# Design review: a minibinder against a phage tail protein

The site on this phage tail protein from Pseudomonadota is made largely of loops and strands, with acidic and small polar side chains scattered among hydrophobic ones. A helical binder has to fit that irregular surface and make up for the water it strips from any polar group it covers.

Target sequence: MSYPVFDWAESPGAQLSEQPRVLESKFGDGYVQTAPDGLNPISQQWRLPFRGVSREAGDAIVAFLRARGGVEYFQWTPLWSSTPILVICSSWTRSQTDVVGESDIEATFVQRFAP

Starting binder, 94 residues: DVNFPGLSAEEKRQFLRKTIRLLLKYKRFLLKNPRKRRIVRRLRREIERYQRALNNIKDFDSPEAIKILKEAEKYAKKMAKLYKKEVKEEKKRQ

Modelled complex:
Amino acid sequence: MSYPVFDWAESPGAQLSEQPRVLESKFGDGYVQTAPDGLNPISQQWRLPFRGVSREAGDAIVAFLRARGGVEYFQWTPLWSSTPILVICSSWTRSQTDVVGESDIEATFVQRFAP
Amino acid sequence: DVNFPGLSAEEKRQFLRKTIRLLLKYKRFLLKNPRKRRIVRRLRREIERYQRALNNIKDFDSPEAIKILKEAEKYAKKMAKLYKKEVKEEKKRQ
């Protein structure tokens, strides 16, 4: 079945971090062998701001993220791409702004790969 | 002028996301200016309209989707021009 789609636009200032994943095998003679950890050795991590969102949009974003619980995969398309990636949301925060009924949300999306 | 029928569904969705991003940025710029309440209200209304299209339209090749994309393109061009002008004007006053 297809994964749900995150359809809210991030504000300027999204940050990408990439981490290669490796495994080390140690042998009795002191030799160390390094190999990629899994089939997809590089994972994207995105820190996304959603600034000045309405109460309705902010409630919907948080409800979407809460429903995935930080463990369920969903699709998200980075702004400069036209191809979605699979992610989980590892954390989110919501804070009020100077404007009544608006809020700022910051969310961290971590790329995952289909099993 | 964008050839929307030539874009994939995901490319069309991304166009609306980029439009929303621009409008949010301009709205944030205007929020501290009480003389701009009418524009801010319209920006909120258009942002919500494009967001509802993203959430609710299932077929982004439909005439409904193409109409909204064309309206978004026109509105985004107008707002981008005003935003650029008003940023320039604010720099002169500072």

All structures and binding outcomes here are computed, and none is measured. Each change is made to the working design, the best so far, and is kept only if predicted binding improves.

## The binder's first and third helices

The first design changes binder Leu82, in the third helix, to Ile. The starting binder has no reliable placement on the target, so Leu82 has no assignable partners. The change is flagged for a predicted loss of affinity. Placement stays uncertain, and although β-branched isoleucine generally suits helices less than leucine does, no contact explains the result.

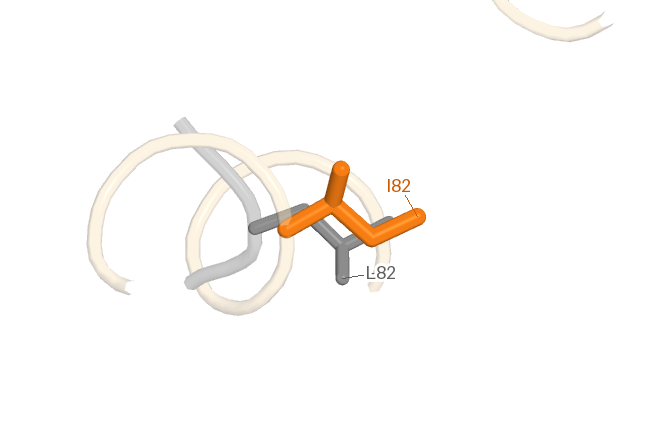
Binder Leu82 to Ile, with the old side chain gray and the new one orange; target residues, blue in close-ups, are too distant to appear here. The close-ups each come from a single predicted structure, whose polar contacts are dashed; the description keeps to bonds found in a majority of the models.

Binder Leu31, in the first helix and also without defined partners, changes to Arg. Predicted binding is about level with the working design, and leucine stays. The arginine finds no consistent contact, which suggests that its charge goes unused.

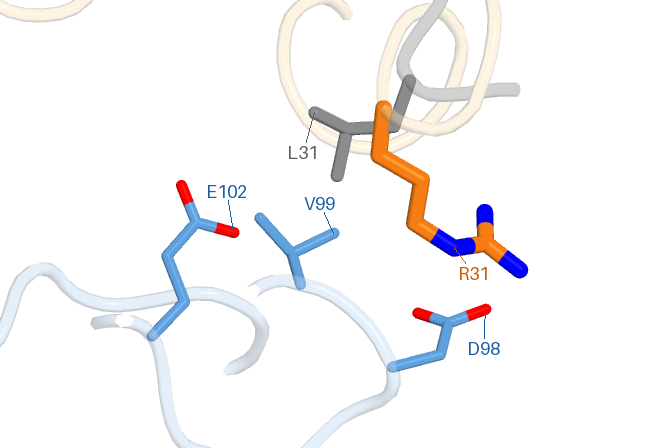
Binder Leu31 to Arg, with target Asp98, Val99 and Glu102.

Binder Arg17 to Asp reverses a charge on the first helix, at a position whose contacts are still undefined. With this change, modelled binding would probably be compromised. No dependable pose emerges, so repulsion from the acidic site is only a guess.

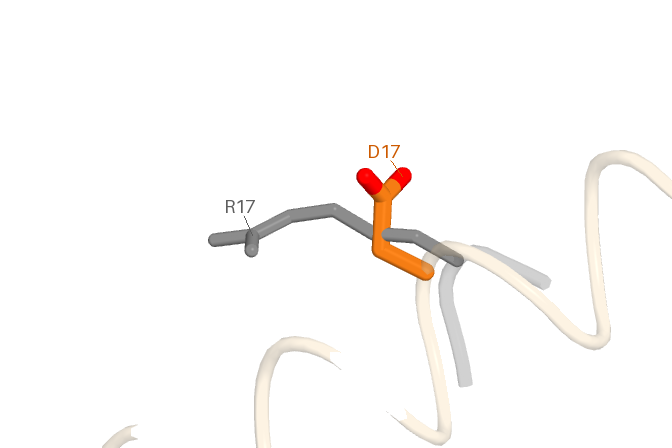
Binder Arg17 to Asp, with the old binder laid onto the new pose and no target residue near enough to draw.

Binder Leu31, still without a known partner, next changes to Phe. The prediction flags a possible affinity loss. The binder remains unsettled on the target, leaving no contacts to explain why the aromatic ring fares worse.

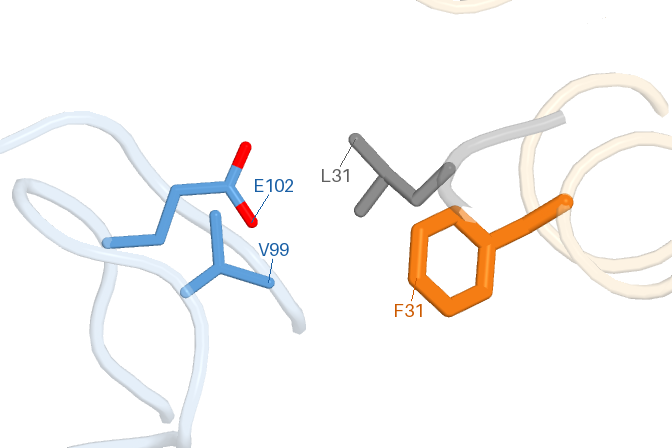
Binder Leu31 to Phe, with target Val99 and Glu102.

## The first helix beside the target's strands

Binder Leu24, whose contacts are likewise undefined, changes to Met. Predicted binding is far up on the working design, and Met24 is carried forward. The binder now takes a defined position, with the methionine just grazing target Ala9, Ser11, Arg51, Gly52 and Val53. A flexible, unbranched chain may fit between loop and strand better than leucine, though such light contact hardly accounts for so large a gain.

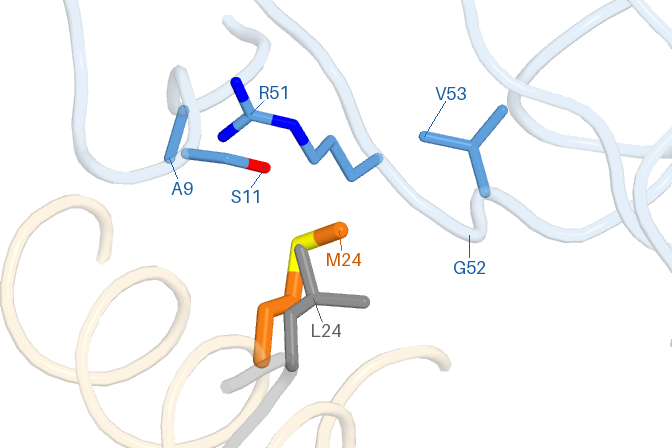
Binder Leu24 to Met, with target Ala9, Ser11, Arg51, Gly52 and Val53.

Binder Lys27 hydrogen-bonds to the backbone of target Gly52 and forms a salt bridge with target Glu102. If Lys27 were changed to Arg, binding would be expected to suffer. Arginine keeps the salt bridge but loses the backbone bond, and new contacts elsewhere, including a bridge from binder Arg21 to target Glu10, do not compensate. Lysine's compact ammonium group seems better shaped to serve both partners.

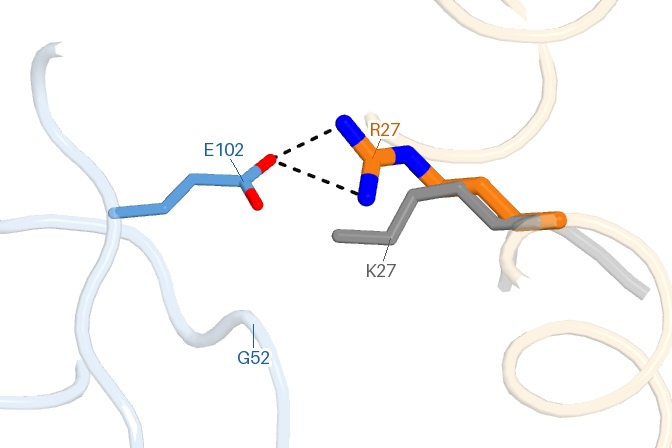
Binder Lys27 to Arg, with target Gly52 and Glu102.

## In and around the loop-facing surface

Binder Gln14 to Tyr replaces a first-helix residue that rests against target Thr77 and hydrogen-bonds to the backbone of target Pro78, Leu79 and Ser81. The flag here is a large predicted loss of affinity. The binder can no longer be placed reliably, probably because a rigid phenol cannot reproduce the amide's bonds to this loop.

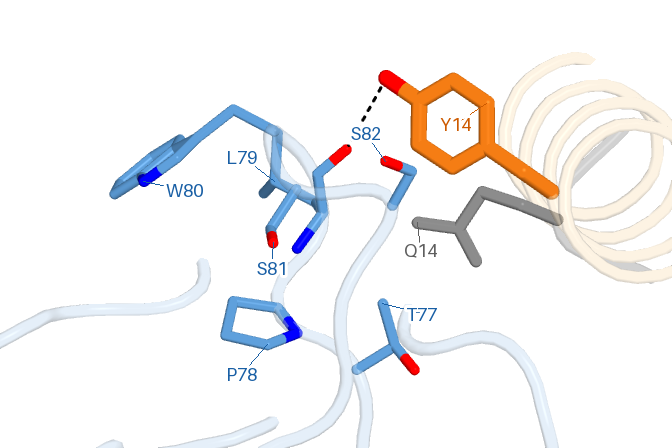
Binder Gln14 to Tyr, with the target stretch from Thr77 to Ser82.

Binder Arg21, which lies against target Pro12 and Leu79, changes to Gln. Computed binding rises far above that of the working design, and Gln21 is kept. It hydrogen-bonds to the backbone of target Glu10 and contacts target Ser11 and Pro12.

A helical turn away, binder Arg17 trades its salt bridge with target Asp7 for one with target Glu10 and gains a bond to the backbone of target Thr77. Binder Glu10 now meets target Ser82, while binder Gln14 loses its bond to target Leu79. The shorter, neutral amide plausibly helps both by bonding directly and by making room for Arg17.

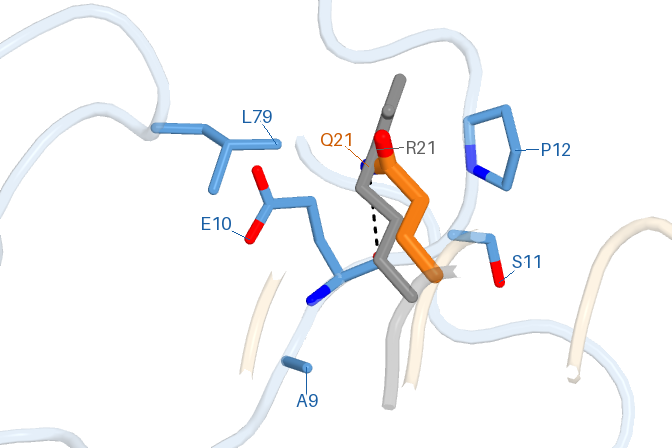
Binder Arg21 to Gln, with target Ala9, Glu10, Ser11, Pro12 and Leu79.

Binder Tyr50, in the second helix, has no persistent contact with the target. If it were changed to Phe, predicted binding would be severely compromised. Phenylalanine makes no lasting contact either, yet binder Glu10 loses target Thr77 and Ser82, and binder Gln14 loses its bond to target Ser81. The hydroxyl may help position the binder's own helices, an indirect role that these contacts cannot confirm.

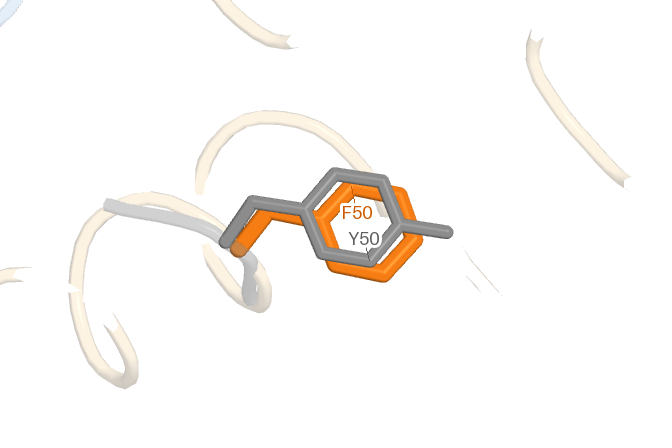
Binder Tyr50 to Phe, with no target residue close enough to show.

Binder Arg17 to Tyr replaces a side chain that lies against target Ala9 and Leu79 while bonding to target Glu10 and the Thr77 backbone. The prediction flags a steep affinity loss. The pose becomes uncertain, suggesting that a ring and a hydroxyl cannot stand in for the charged guanidinium.

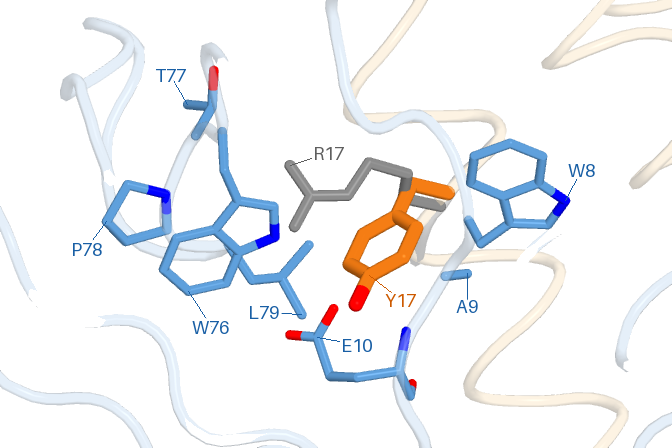
Binder Arg17 to Tyr, laid onto the earlier design's pose, with target residues including Ala9, Glu10, Thr77 and Leu79.

Binder Gln14 to Tyr recurs, now with Gln21 present and Gln14 bonded only to the backbone of target Ser81. Modelled binding is far down against the working design. Again no reliable pose remains, so even a less engaged glutamine seems to suit this loop better than a bulky ring.

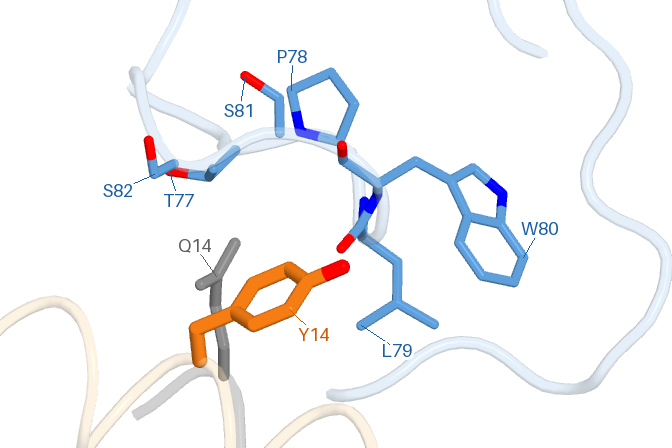
Binder Gln14 to Tyr, laid onto the earlier design's pose, with target Thr77 through Ser82.

Binder Arg17 to Ile puts a short, branched hydrocarbon where arginine links target Glu10 and Thr77. With this change, binding would be expected to fall sharply. The binder has no settled position, likely because isoleucine offers neither the reach nor the polar groups to join those loops.

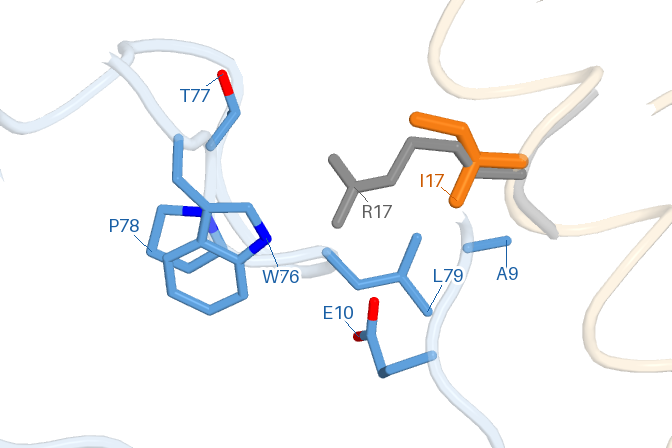
Binder Arg17 to Ile, laid onto the earlier design's pose, with target Ala9, Glu10 and Trp76 through Leu79.

Binder Arg17 to Met retains a long, flexible chain where arginine touches target Ala9 and Leu79. It is flagged for a large computed loss of affinity, and its placement is unreliable. Taken with tyrosine and isoleucine, methionine implies that packing cannot replace arginine's charge and hydrogen bonding, a reading that also fits the earlier aspartate.

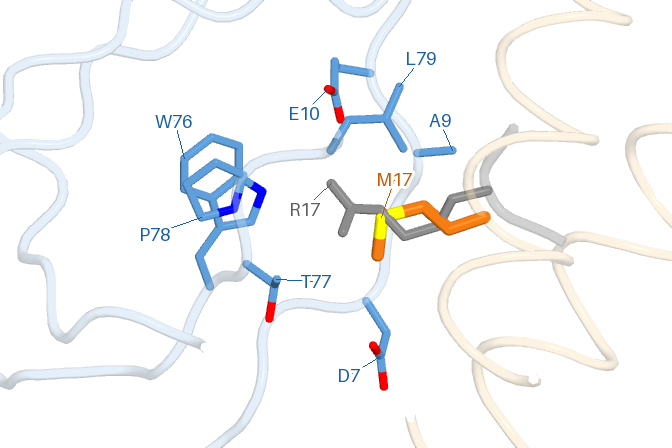
Binder Arg17 to Met, laid onto the earlier design's pose, with target Asp7, Ala9, Glu10 and Trp76 through Leu79.

Binder Glu10, which hydrogen-bonds to target Thr77 and touches target Ser82, changes to Ile. Predicted binding is up on the working design, and Ile10 is carried forward. It sits against target Ser82 and Pro84, and binder Gln14 regains its bond to the backbone of target Leu79. Nonpolar contact with the proline, along with that restored bond, appears to outweigh the lost one. Removing an acid near an acidic site may also help.

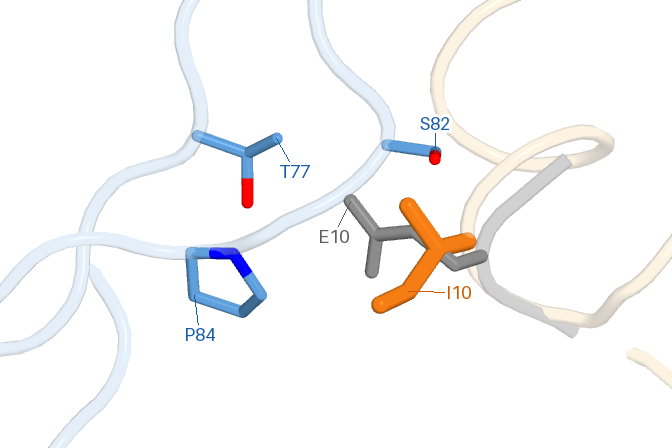
Binder Glu10 to Ile, with target Thr77, Ser82 and Pro84.

## The target's strands and N-terminal loop

Binder Lys27 to Asn shortens and neutralizes the side chain that reaches target Gly52 and Glu102. Were this change made, modelled binding would probably be much weaker. Asparagine holds no steady contact, and the binder adopts a different pose. Alongside the arginine result, this suggests that the position needs lysine's reach and charge as well as its small tip.

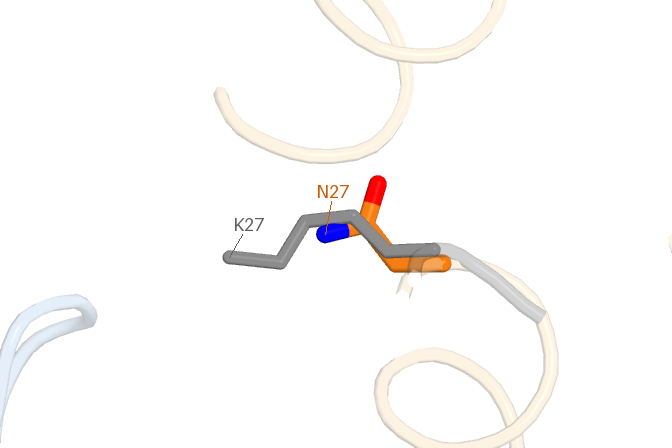
Binder Lys27 to Asn, with the old binder laid onto the new pose and no target residue within drawing range.

Binder Asn55 to Pro alters a second-helix residue that hydrogen-bonds to target Asp7 and Trp8 and leans on that tryptophan. The prediction flags a possible drop in affinity. Proline only brushes Asp7. Binder Gln51 loses its Asp7 backbone bond and its Trp8 contact while gaining target Ala9, and binder Leu54 meets Asp7. The missing hydrogen bonds are the likely cost, and proline may also distort the helix.

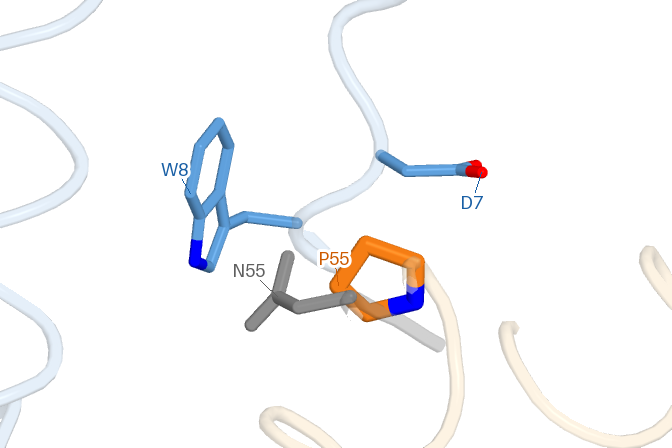
Binder Asn55 to Pro, with target Asp7 and Trp8.

Binder Met24, now resting on target Ser11, changes to Trp. Predicted binding is far below that of the working design. Tryptophan contacts target Ser11, Pro12 and Arg51 and bonds to the Arg51 backbone, while binder Leu31 loses target Val99. The added contacts do not explain the drop, but the large ring may keep the helix from seating farther along.

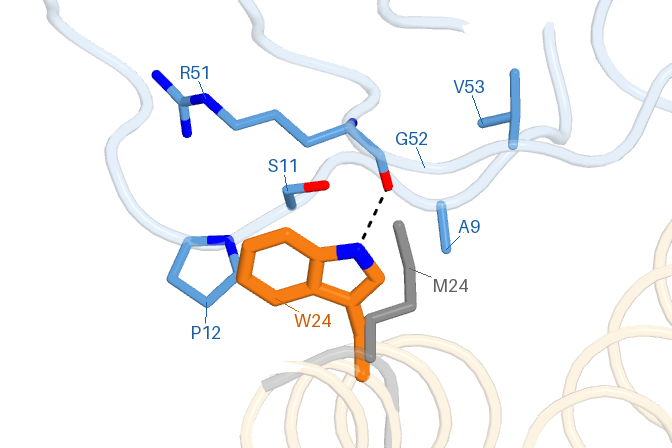
Binder Met24 to Trp, with target Ala9, Ser11, Pro12 and Arg51 through Val53.

## The whole interface

The best design combines Leu24 to Met, Arg21 to Gln and Glu10 to Ile. Its predicted binding is far better than the starting binder's, and its interface is modelled with confidence.

Final sequence: DVNFPGLSAIEKRQFLRKTIQLLMKYKRFLLKNPRKRRIVRRLRREIERYQRALNNIKDFDSPEAIKILKEAEKYAKKMAKLYKKEVKEEKKRQ

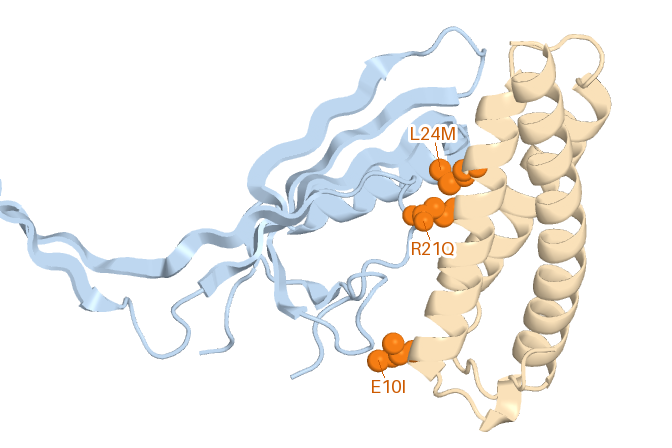
The final complex, with the target pale blue, the binder pale orange and the side chains that differ from the start as orange spheres.

The predictions favor a first helix whose polar side chains bond to the target's backbone. Binder Gln14 and Gln21 supply amides to the loops, while binder Arg17 and Lys27 each combine a backbone bond with a salt bridge, to target Glu10 and Glu102 respectively. Nonpolar side chains are favored at binder position 10, beside target Pro84, and at position 24, where flexible methionine outperforms both leucine and tryptophan.

On the second helix, the amides of binder Gln51 and Asn55 engage target Asp7 and Trp8. Binder Arg44 and Arg52 pair with target Glu102 and Glu56, though neither arginine is tested by a change.

The predictions disfavor aromatic rings at binder positions 14, 17 and 24, loss of positive charge at 17 or 27, even the conservative arginine at 27, and proline at 55. They also favor keeping binder Tyr50, whose hydroxyl appears to matter without any steady contact with the target.